# Tuning a minibinder against a bacterial cupin, one side chain at a time

The target is a cupin domain-containing protein from Alphaproteobacteria, and the sequence used here may be just one domain of it. Its binding site combines a strand with neighbouring loops, offering exposed backbone, aromatic rings and several charged side chains.

Target sequence: MPEPEARLFPPSRGVPNNPSLPVLIYKAALPADPKAMEEHIGANGWECRWRNGIYDFHHFHSTAHEALGIARGTARVRLGGEEGAEFALGPGDVLVLPAGPGHKKIAGSADFLVVGAYPPGQDYEIEKPNSATLNLSLQAIAKVPLPESDPVGGTQGALTRLWKG

Starting 90-residue minibinder: RPARTRRELRRLLRRIARHLERKYGIVLTPIGRRVLFRIMRRIAAEHGGMTAAAGYRLALALPSRFNAFQNDAQFDSFLADLRDEFGILR

Folding the sequences together gives this model.
């Protein structure tokens, strides 16, 4: 299994990001098929809950970790707030977001399809950048339990080495 | 008559899930449907069924928890569907 790119995003302009846990970007690591992707991620203990896209506005989740598997198509996304970085996503890529990092879709193909997955028991609501609540978001982010397994590599995957409390 | 029983809420869940897929291309997996059902049961219990108030809470919570809609226009279309096709927001 290839090693992911790991990117750490400190808090920025009302987006908490995650000062401790990097975003992981796996390139072409899983089958580019929604059912096969869900079976793989599910076998690694993450709950695949939906297939859809990525919102076109900046948002984050302070209470849950998230895995976004690209089952079809392509997109450009911005991670880490508006001052963060752009990344190109394509079929078979998996974006693993700890609680906190901001993300939005800048552009994408008409057939862009994403599998959304979460550790069991973790729930979230969409949150938008807000300087007034930034510290509360950072406190919530710090309390989200680390998963025992990487959605791509399982119990021996890079997440288990790169995500440390 | 607001859906209230476990069976009525499960029927409503199936209708909403089919509608999301058919109109918006949004698929709720079996696990995702279980999560949605838990949310619906909690809201319905707090309101005595899927009343207008409960429906509004579901409308505000549903897209937020499933990363479901691409933009505000798609979300507004879904709110209209809940009102016009499902009778929830009346």
């Amino acid at each position: 299994m290839p090693e992911p790119e790991a990117r750490l995003f400190p808090p920025s302009r009302g987006v908490p990001n995650n000062p401790s846990l990097p975003v992981l970007i796996y390139k072409a690591a899983l089958p580019a098929d929604p059912k096969a992707m869900e079976e793989h991620i599910g076998a690694n203990g993450w709950e695949c809950r939906w297939r859809n896209g990525i919102y076109d506005f900046h948002h984050f989740h302070s209470t849950a970790h998230e895995a976004l598997g690209i089952a079809r198509g392509t997109a450009r996304v911005r991670l880490g707030g508006e001052e963060g970085a752009e990344f190109a996503l394509g079929p078979g890529d998996v974006l693993v977001l700890p609680a906190g990092p901001g993300h939005k879709k800048i552009a994408g193909s008409a057939d862009f399809l994403v599998v959304g997955a979460y550790p069991p028991g973790q729930d979230y609501e969409i949150e938008k950048p807000n300087s007034a609540t930034l510290n509360l978001s950072l406190q919530a982010i710090a309390k989200v339990p680390l998963p025992e397994s990487d959605p791509v590599g399982g119990t021996q995957g890079a997440l288990t080495r790169l995500w440390k409390g | 008559r607001p859906a209230r029983t476990r069976r009525e809420l499960r029927r409503l869940l199936r209708r909403i899930a089919r509608h999301l897929e058919r109109k918006y291309g949004i698929v709720l997996t079996p696990i995702g449907r279980r999560v949605l059902f838990r949310i619906m049961r909690r809201i319905a219990a707090e309101h005595g069924g899927m009343t207008a108030a409960a429906g509004y809470r579901l409308a505000l919570a549903l897209p937020s928890r499933f990363n479901a809609f691409q933009n505000d226009a798609q979300f507004d279309s879904f709110l209209a569907d809940l009102r016009d096709e499902f009778g929830i927001l009346r």

All structures and outcomes here are computational predictions, and none has been measured by experiment.

In the starting model, binder Val27 and Thr29 formed backbone hydrogen bonds with the target strand at Arg51 and Arg49, while Ile31 and Val35, in the binder's second helix, rested against target Glu47 and Arg49. Binder residues 63 to 68, spanning the end of the third helix and the next loop, met target Trp50 and the loops around Tyr55 and Tyr124. Salt bridges joined binder Arg38 to target Asp123 and binder Arg65 to target Glu125.

Each mutant was made from, and compared with, the reference: the best design up to that point, beginning with the starting sequence.

## Gln70→Tyr

Gln70→Tyr ranked lower than the reference. Sitting in the loop after the binder's third helix, the glutamine had brushed target residues Asn52 to Asp56 and Lys105. Tyrosine settled against target Phe57 instead, and binder Phe66 lost its contact with target Trp50. The new aromatic pairing may have come at the cost of the loop's wider fit.

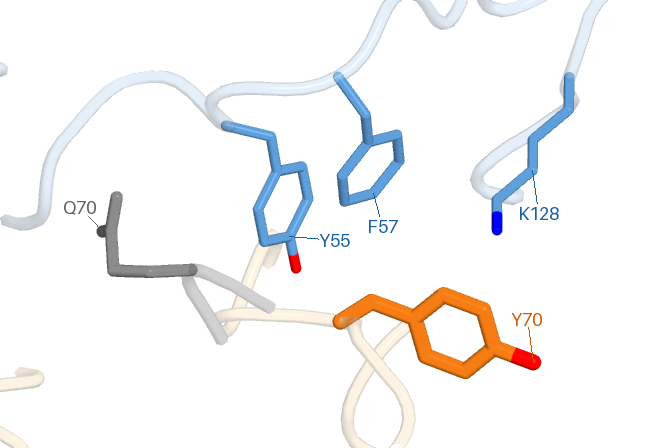
Gln70→Tyr near target Tyr55, Phe57 and Lys128, with the old binder laid onto the new pose; in the close-ups, the old side chain is gray, the new one orange and target residues blue. Throughout, dashed lines are the polar contacts of just the one model drawn; only those that persist from model to model count as bonds in the text.

## Tyr24→Arg

Tyr24→Arg brought a large predicted loss, and the model could no longer place the binder reliably. This tyrosine, in the binder's first helix, had no lasting contact with the target, so interface contacts do not explain the result. Its ring may have supported the binder's own fold in a way that a flexible, charged arginine could not.

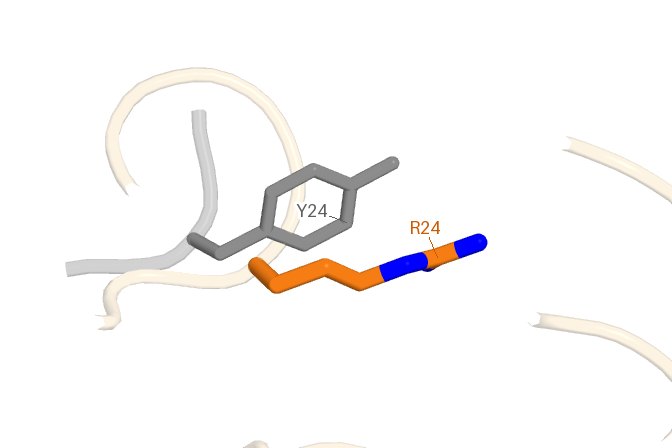
Tyr24→Arg, with no target residue close enough to be drawn.

## Gly32→Glu

With Gly32→Glu, the binder was far less likely to bind, by the model, and its position on the target became uncertain. Gly32, in the second helix, had only grazed target Cys48 and Arg49. A glutamate might seem a natural partner for that arginine, but glycine has no side chain, and there was probably little room to add one.

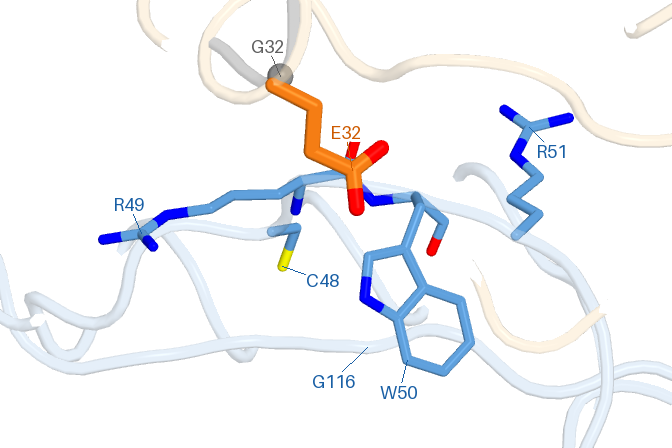
Gly32→Glu, with the mutant laid onto the earlier design's pose beside target Cys48, Arg49, Trp50, Arg51 and Gly116.

## Gly32→Ser

Gly32→Ser was predicted to be strongly deleterious, again leaving no dependable model of the complex. Serine is small and uncharged, so glutamate's length and charge could not be the whole story. Even a short side chain seemed too much where the binder's helix approached target Cys48 and Arg49.

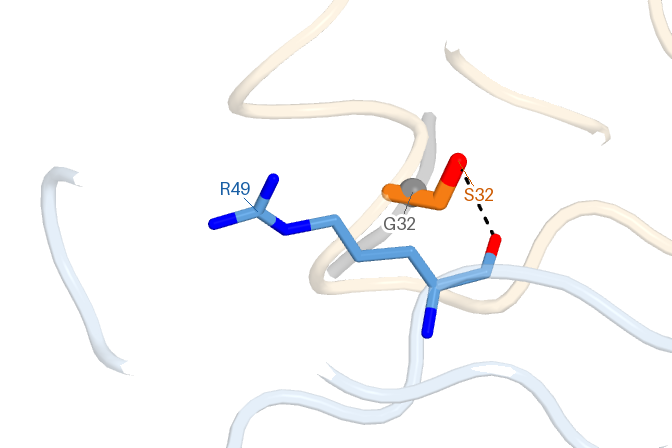
Gly32→Ser beside target Arg49.

## Asn67→Ile

Asn67→Ile was a predicted loss. From its binder loop, the asparagine had nestled against target Trp50 and Tyr55 and hydrogen-bonded to the backbone of Gly53, while its own backbone bonded to target Asn52 and Tyr124. Isoleucine kept only faint contact with the two tyrosines, and binder Phe66 parted from Trp50. Despite its aromatic surroundings, this spot appeared to need a compact polar group, which a branched hydrocarbon could not supply.

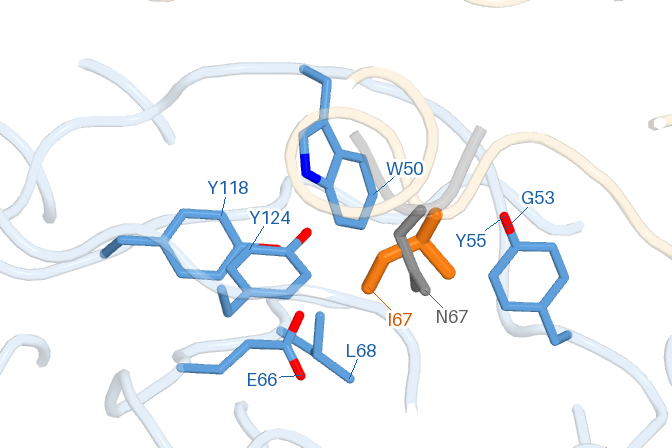
Asn67→Ile among target Trp50, Gly53, Tyr55, Glu66, Leu68, Tyr118 and Tyr124.

## Gly32→Val

Gly32→Val ranked far lower, and the model found no convincing placement for it. Charged, small polar and hydrophobic replacements had now all fared alike at this binder position. The simplest inference was that glycine's slight contact with target Cys48 and Arg49 reflected a close approach that any added bulk would obstruct.

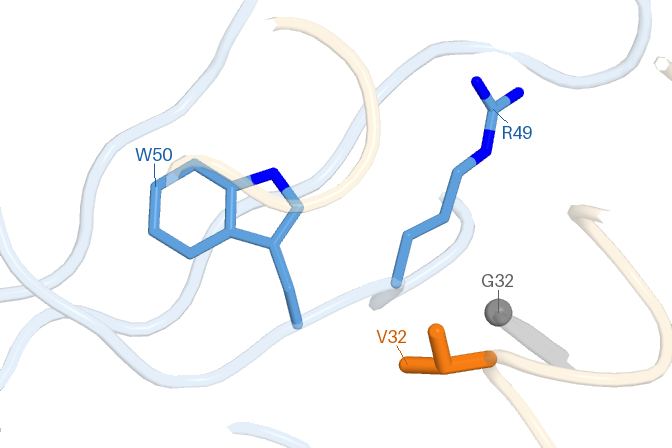
Gly32→Val beside target Arg49 and Trp50.

## Gln70→Asn

Shortening the binder's glutamine with Gln70→Asn made binding less likely, by the model. Asparagine kept the amide, but of the original spread of light contacts, only a touch on target Asp56 remained. Binder Ser64 also stopped leaning on target Glu125. Taken with the tyrosine mutant, this suggested that glutamine's combination of reach and flexibility suited the position.

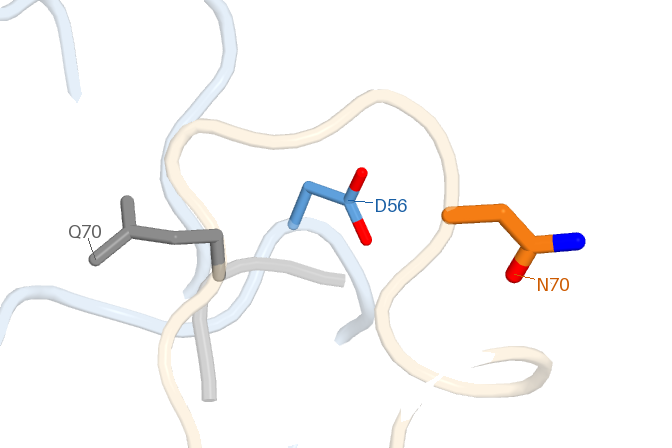
Gln70→Asn near target Asp56, with the old binder laid onto the new pose.

## Ile31→Arg

Ile31→Arg was predicted to be neutral, so the reference kept isoleucine. Both side chains lay against target Glu47 from the binder's second helix. Arginine formed no salt bridge despite the opposite charge nearby, and its hydrocarbon stem may simply have stood in for isoleucine.

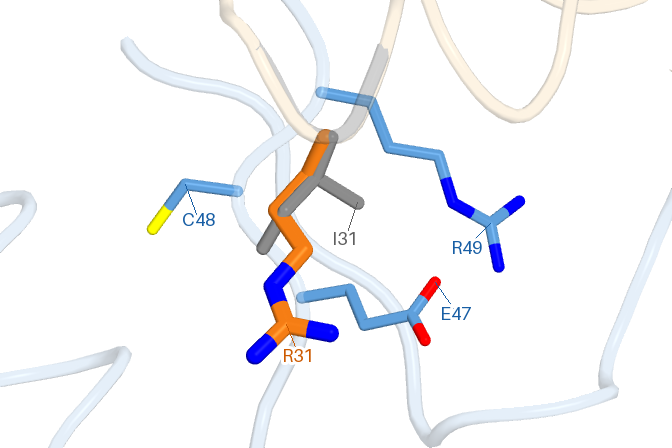
Ile31→Arg beside target Glu47, Cys48 and Arg49.

## Val27→Ala

Trimming the binder with Val27→Ala produced a large predicted loss and left its placement unresolved. In the loop between the first two helices, valine had pressed against target Arg51 and shared a backbone hydrogen bond with it. Alanine has the same backbone groups, so the larger side chain probably mattered by holding them in position. Valine's branching also favors the extended shape needed to lie along a strand.

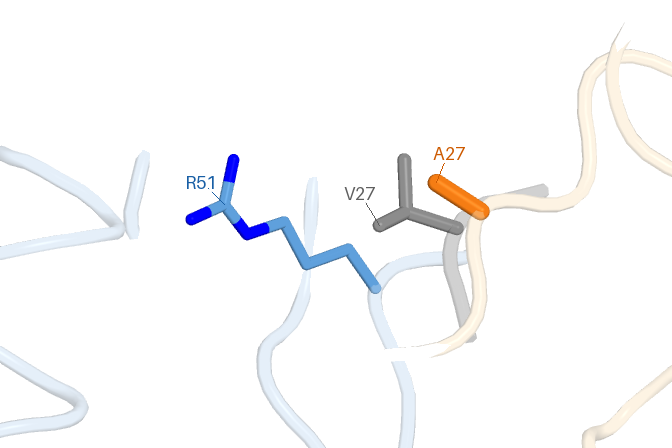
Val27→Ala beside target Arg51.

## Pro63→Phe

Pro63→Phe ranked higher and became the new reference. Proline, in the binder's third helix, had offered a backbone hydrogen bond to target Tyr55. Phenylalanine preserved that bond and laid its ring against target Tyr55 and Phe57. The benefit plausibly came from covering an aromatic patch without giving up the existing polar contact.

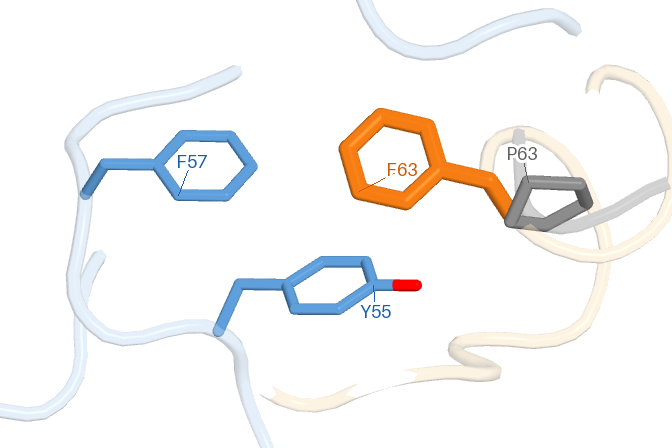
Pro63→Phe beside target Tyr55 and Phe57.

## Ile26→Met

Ile26→Met was a predicted gain and was carried forward alongside Phe63. Isoleucine had only skimmed target Arg51 and Asn52 from its binder loop, whereas methionine made firm contact with Asn52, probably helped by its longer, unbranched chain. Elsewhere, binder Arg65 gained a salt bridge to target Asp123, and the backbone of binder Ala68 bonded to Asn52.

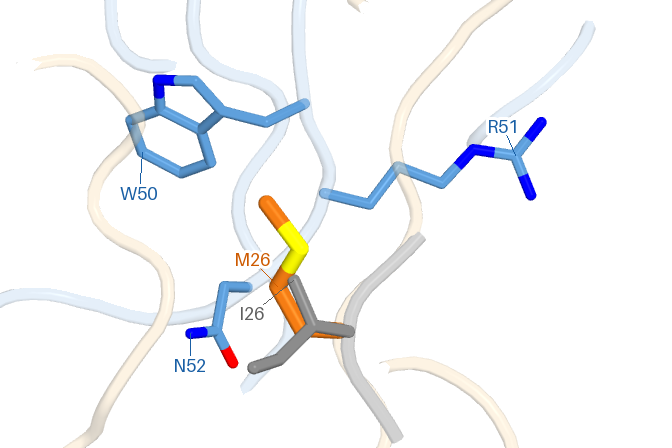
Ile26→Met beside target Trp50, Arg51 and Asn52.

## Phe69→Tyr

Phe69→Tyr was predicted to be deleterious. The phenylalanine, in the loop after the third helix, had been in loose contact with target Asn52 and Tyr55. Tyrosine gained a hydrogen bond to Tyr55, though through its backbone rather than its added hydroxyl, and binder Arg65 lost its bridge to target Asp123. These contacts did not clearly account for the drop, but the hydroxyl found no evident partner on the target.

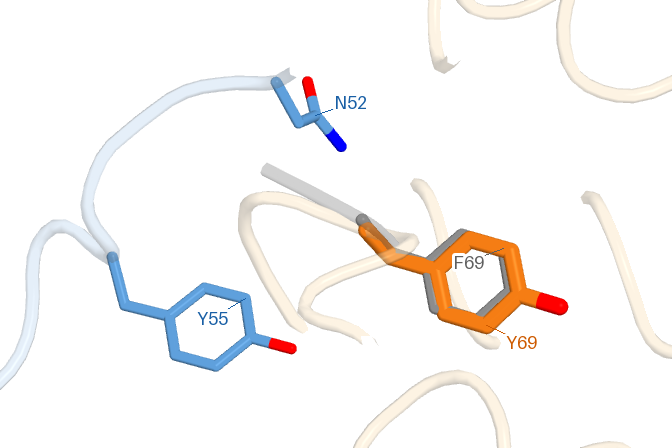
Phe69→Tyr beside target Asn52 and Tyr55.

## Arg65→Tyr

By the model, Arg65→Tyr was much less likely to bind. From the binder's third helix, arginine had formed salt bridges with target Asp123 and Glu125. Tyrosine kept the backbone bond to target Tyr124 and lay against Tyr124 and Glu125, but could not pair with the acids. Binder Arg38 took up a bridge to Asp123, while binder Ser64 lost its bond to the backbone of target Ile126. A bulky, neutral ring seemed a poor match for this acidic loop.

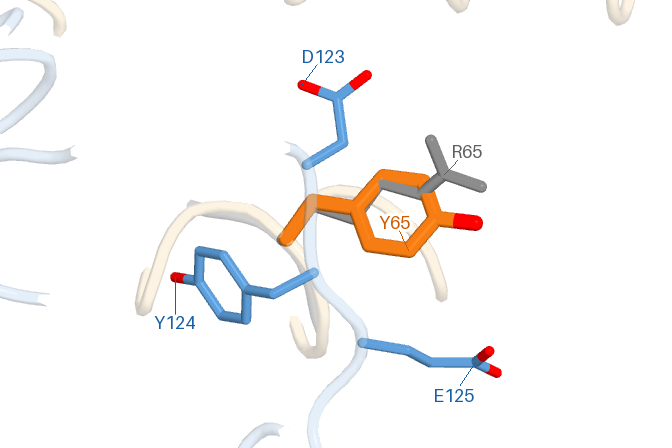
Arg65→Tyr beside target Asp123, Tyr124 and Glu125.

## Arg65→Leu

Arg65→Leu also ranked lower, though less severely than the tyrosine. Leucine retained the backbone bond to target Tyr124 and rested against that residue, but gave up the salt bridges and the contact with Glu125. New contacts from binder Ser64, Phe69 and Asp72 to target Ile126, Asn52 and Lys128, respectively, did not compensate. Both replacements pointed to a preference for a long, positive side chain here.

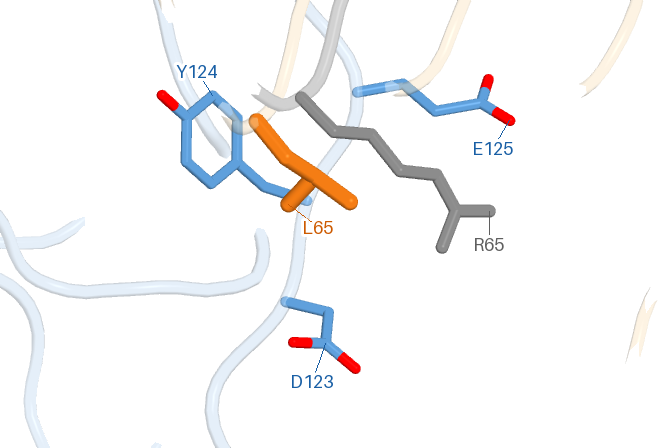
Arg65→Leu beside target Asp123, Tyr124 and Glu125.

## Val35→Leu

Val35→Leu was predicted to be beneficial and became the reference. By this stage, the valine in the binder's second helix was only just reaching target Glu47 and Arg49. The longer leucine sat firmly against Arg49, presumably filling a gap. Binder Phe69 gained a backbone bond to target Asn52, and binder Gln70 bonded to target Lys105.

Meanwhile, binder Ser64 lost a bond to the backbone of target Ile126, and binder Arg65 lost its salt bridges. Those bridges were therefore dispensable in this model, and may not fully explain the earlier preference for arginine.

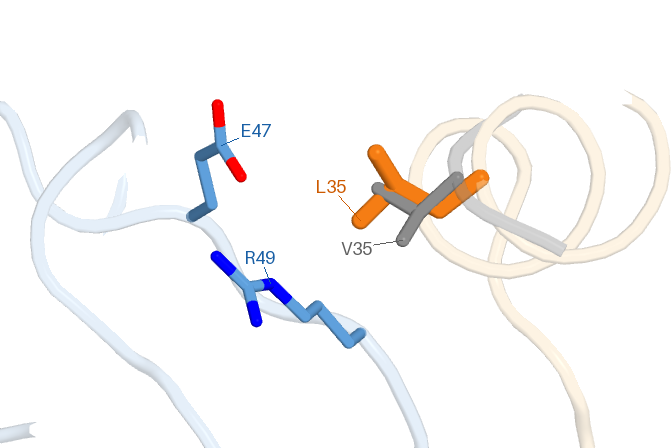
Val35→Leu beside target Glu47 and Arg49.

## What this target wants from a binder

The best design overall carried Ile26→Met + Val35→Leu + Pro63→Phe. It ranked far higher than the starting design, and its interface was predicted with confidence.

Final sequence: RPARTRRELRRLLRRIARHLERKYGMVLTPIGRRLLFRIMRRIAAEHGGMTAAAGYRLALALFSRFNAFQNDAQFDSFLADLRDEFGILR

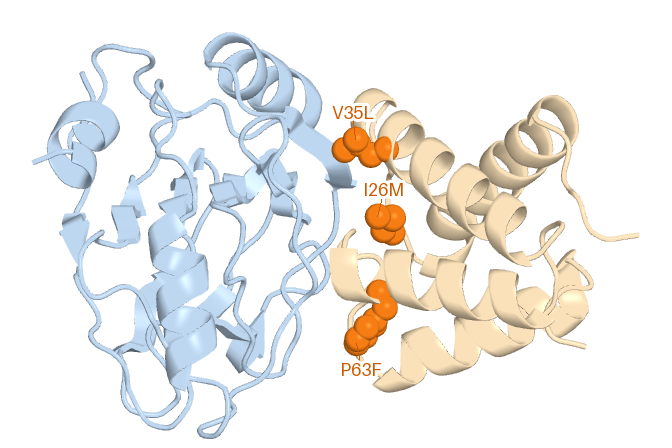
The final complex, with the target in pale blue, the binder in pale orange and the side chains that differ from the start as orange spheres.

Along the target strand, the predictions favored backbone pairing with Arg49 and Arg51 through binder Thr29 and Val27, with valine's bulk retained. Longer hydrophobic side chains did well on either side: binder Met26 against target Asn52, and binder Leu35 against target Arg49. Binder position 31 accepted isoleucine or arginine beside target Glu47, but position 32 tolerated none of the replacements for glycine.

At the target loops, the predictions favored an aromatic ring at binder position 63 to cover Tyr55 and Phe57, and arginine at 65 beside the acidic stretch from Asp123 to Glu125. They also preferred asparagine at binder position 67 to bond with the backbone of target Gly53, phenylalanine over tyrosine at 69, and glutamine at 70, which in the final model reached target Asn52 and Lys105.

The changes to avoid, by these predictions, were adding a side chain at binder position 32, shrinking Val27, and trading the polar residues at 65, 67 or 70 for hydrophobic or aromatic ones. Even binder Tyr24, which made no steady contact with the target, was better left in place than swapped for arginine.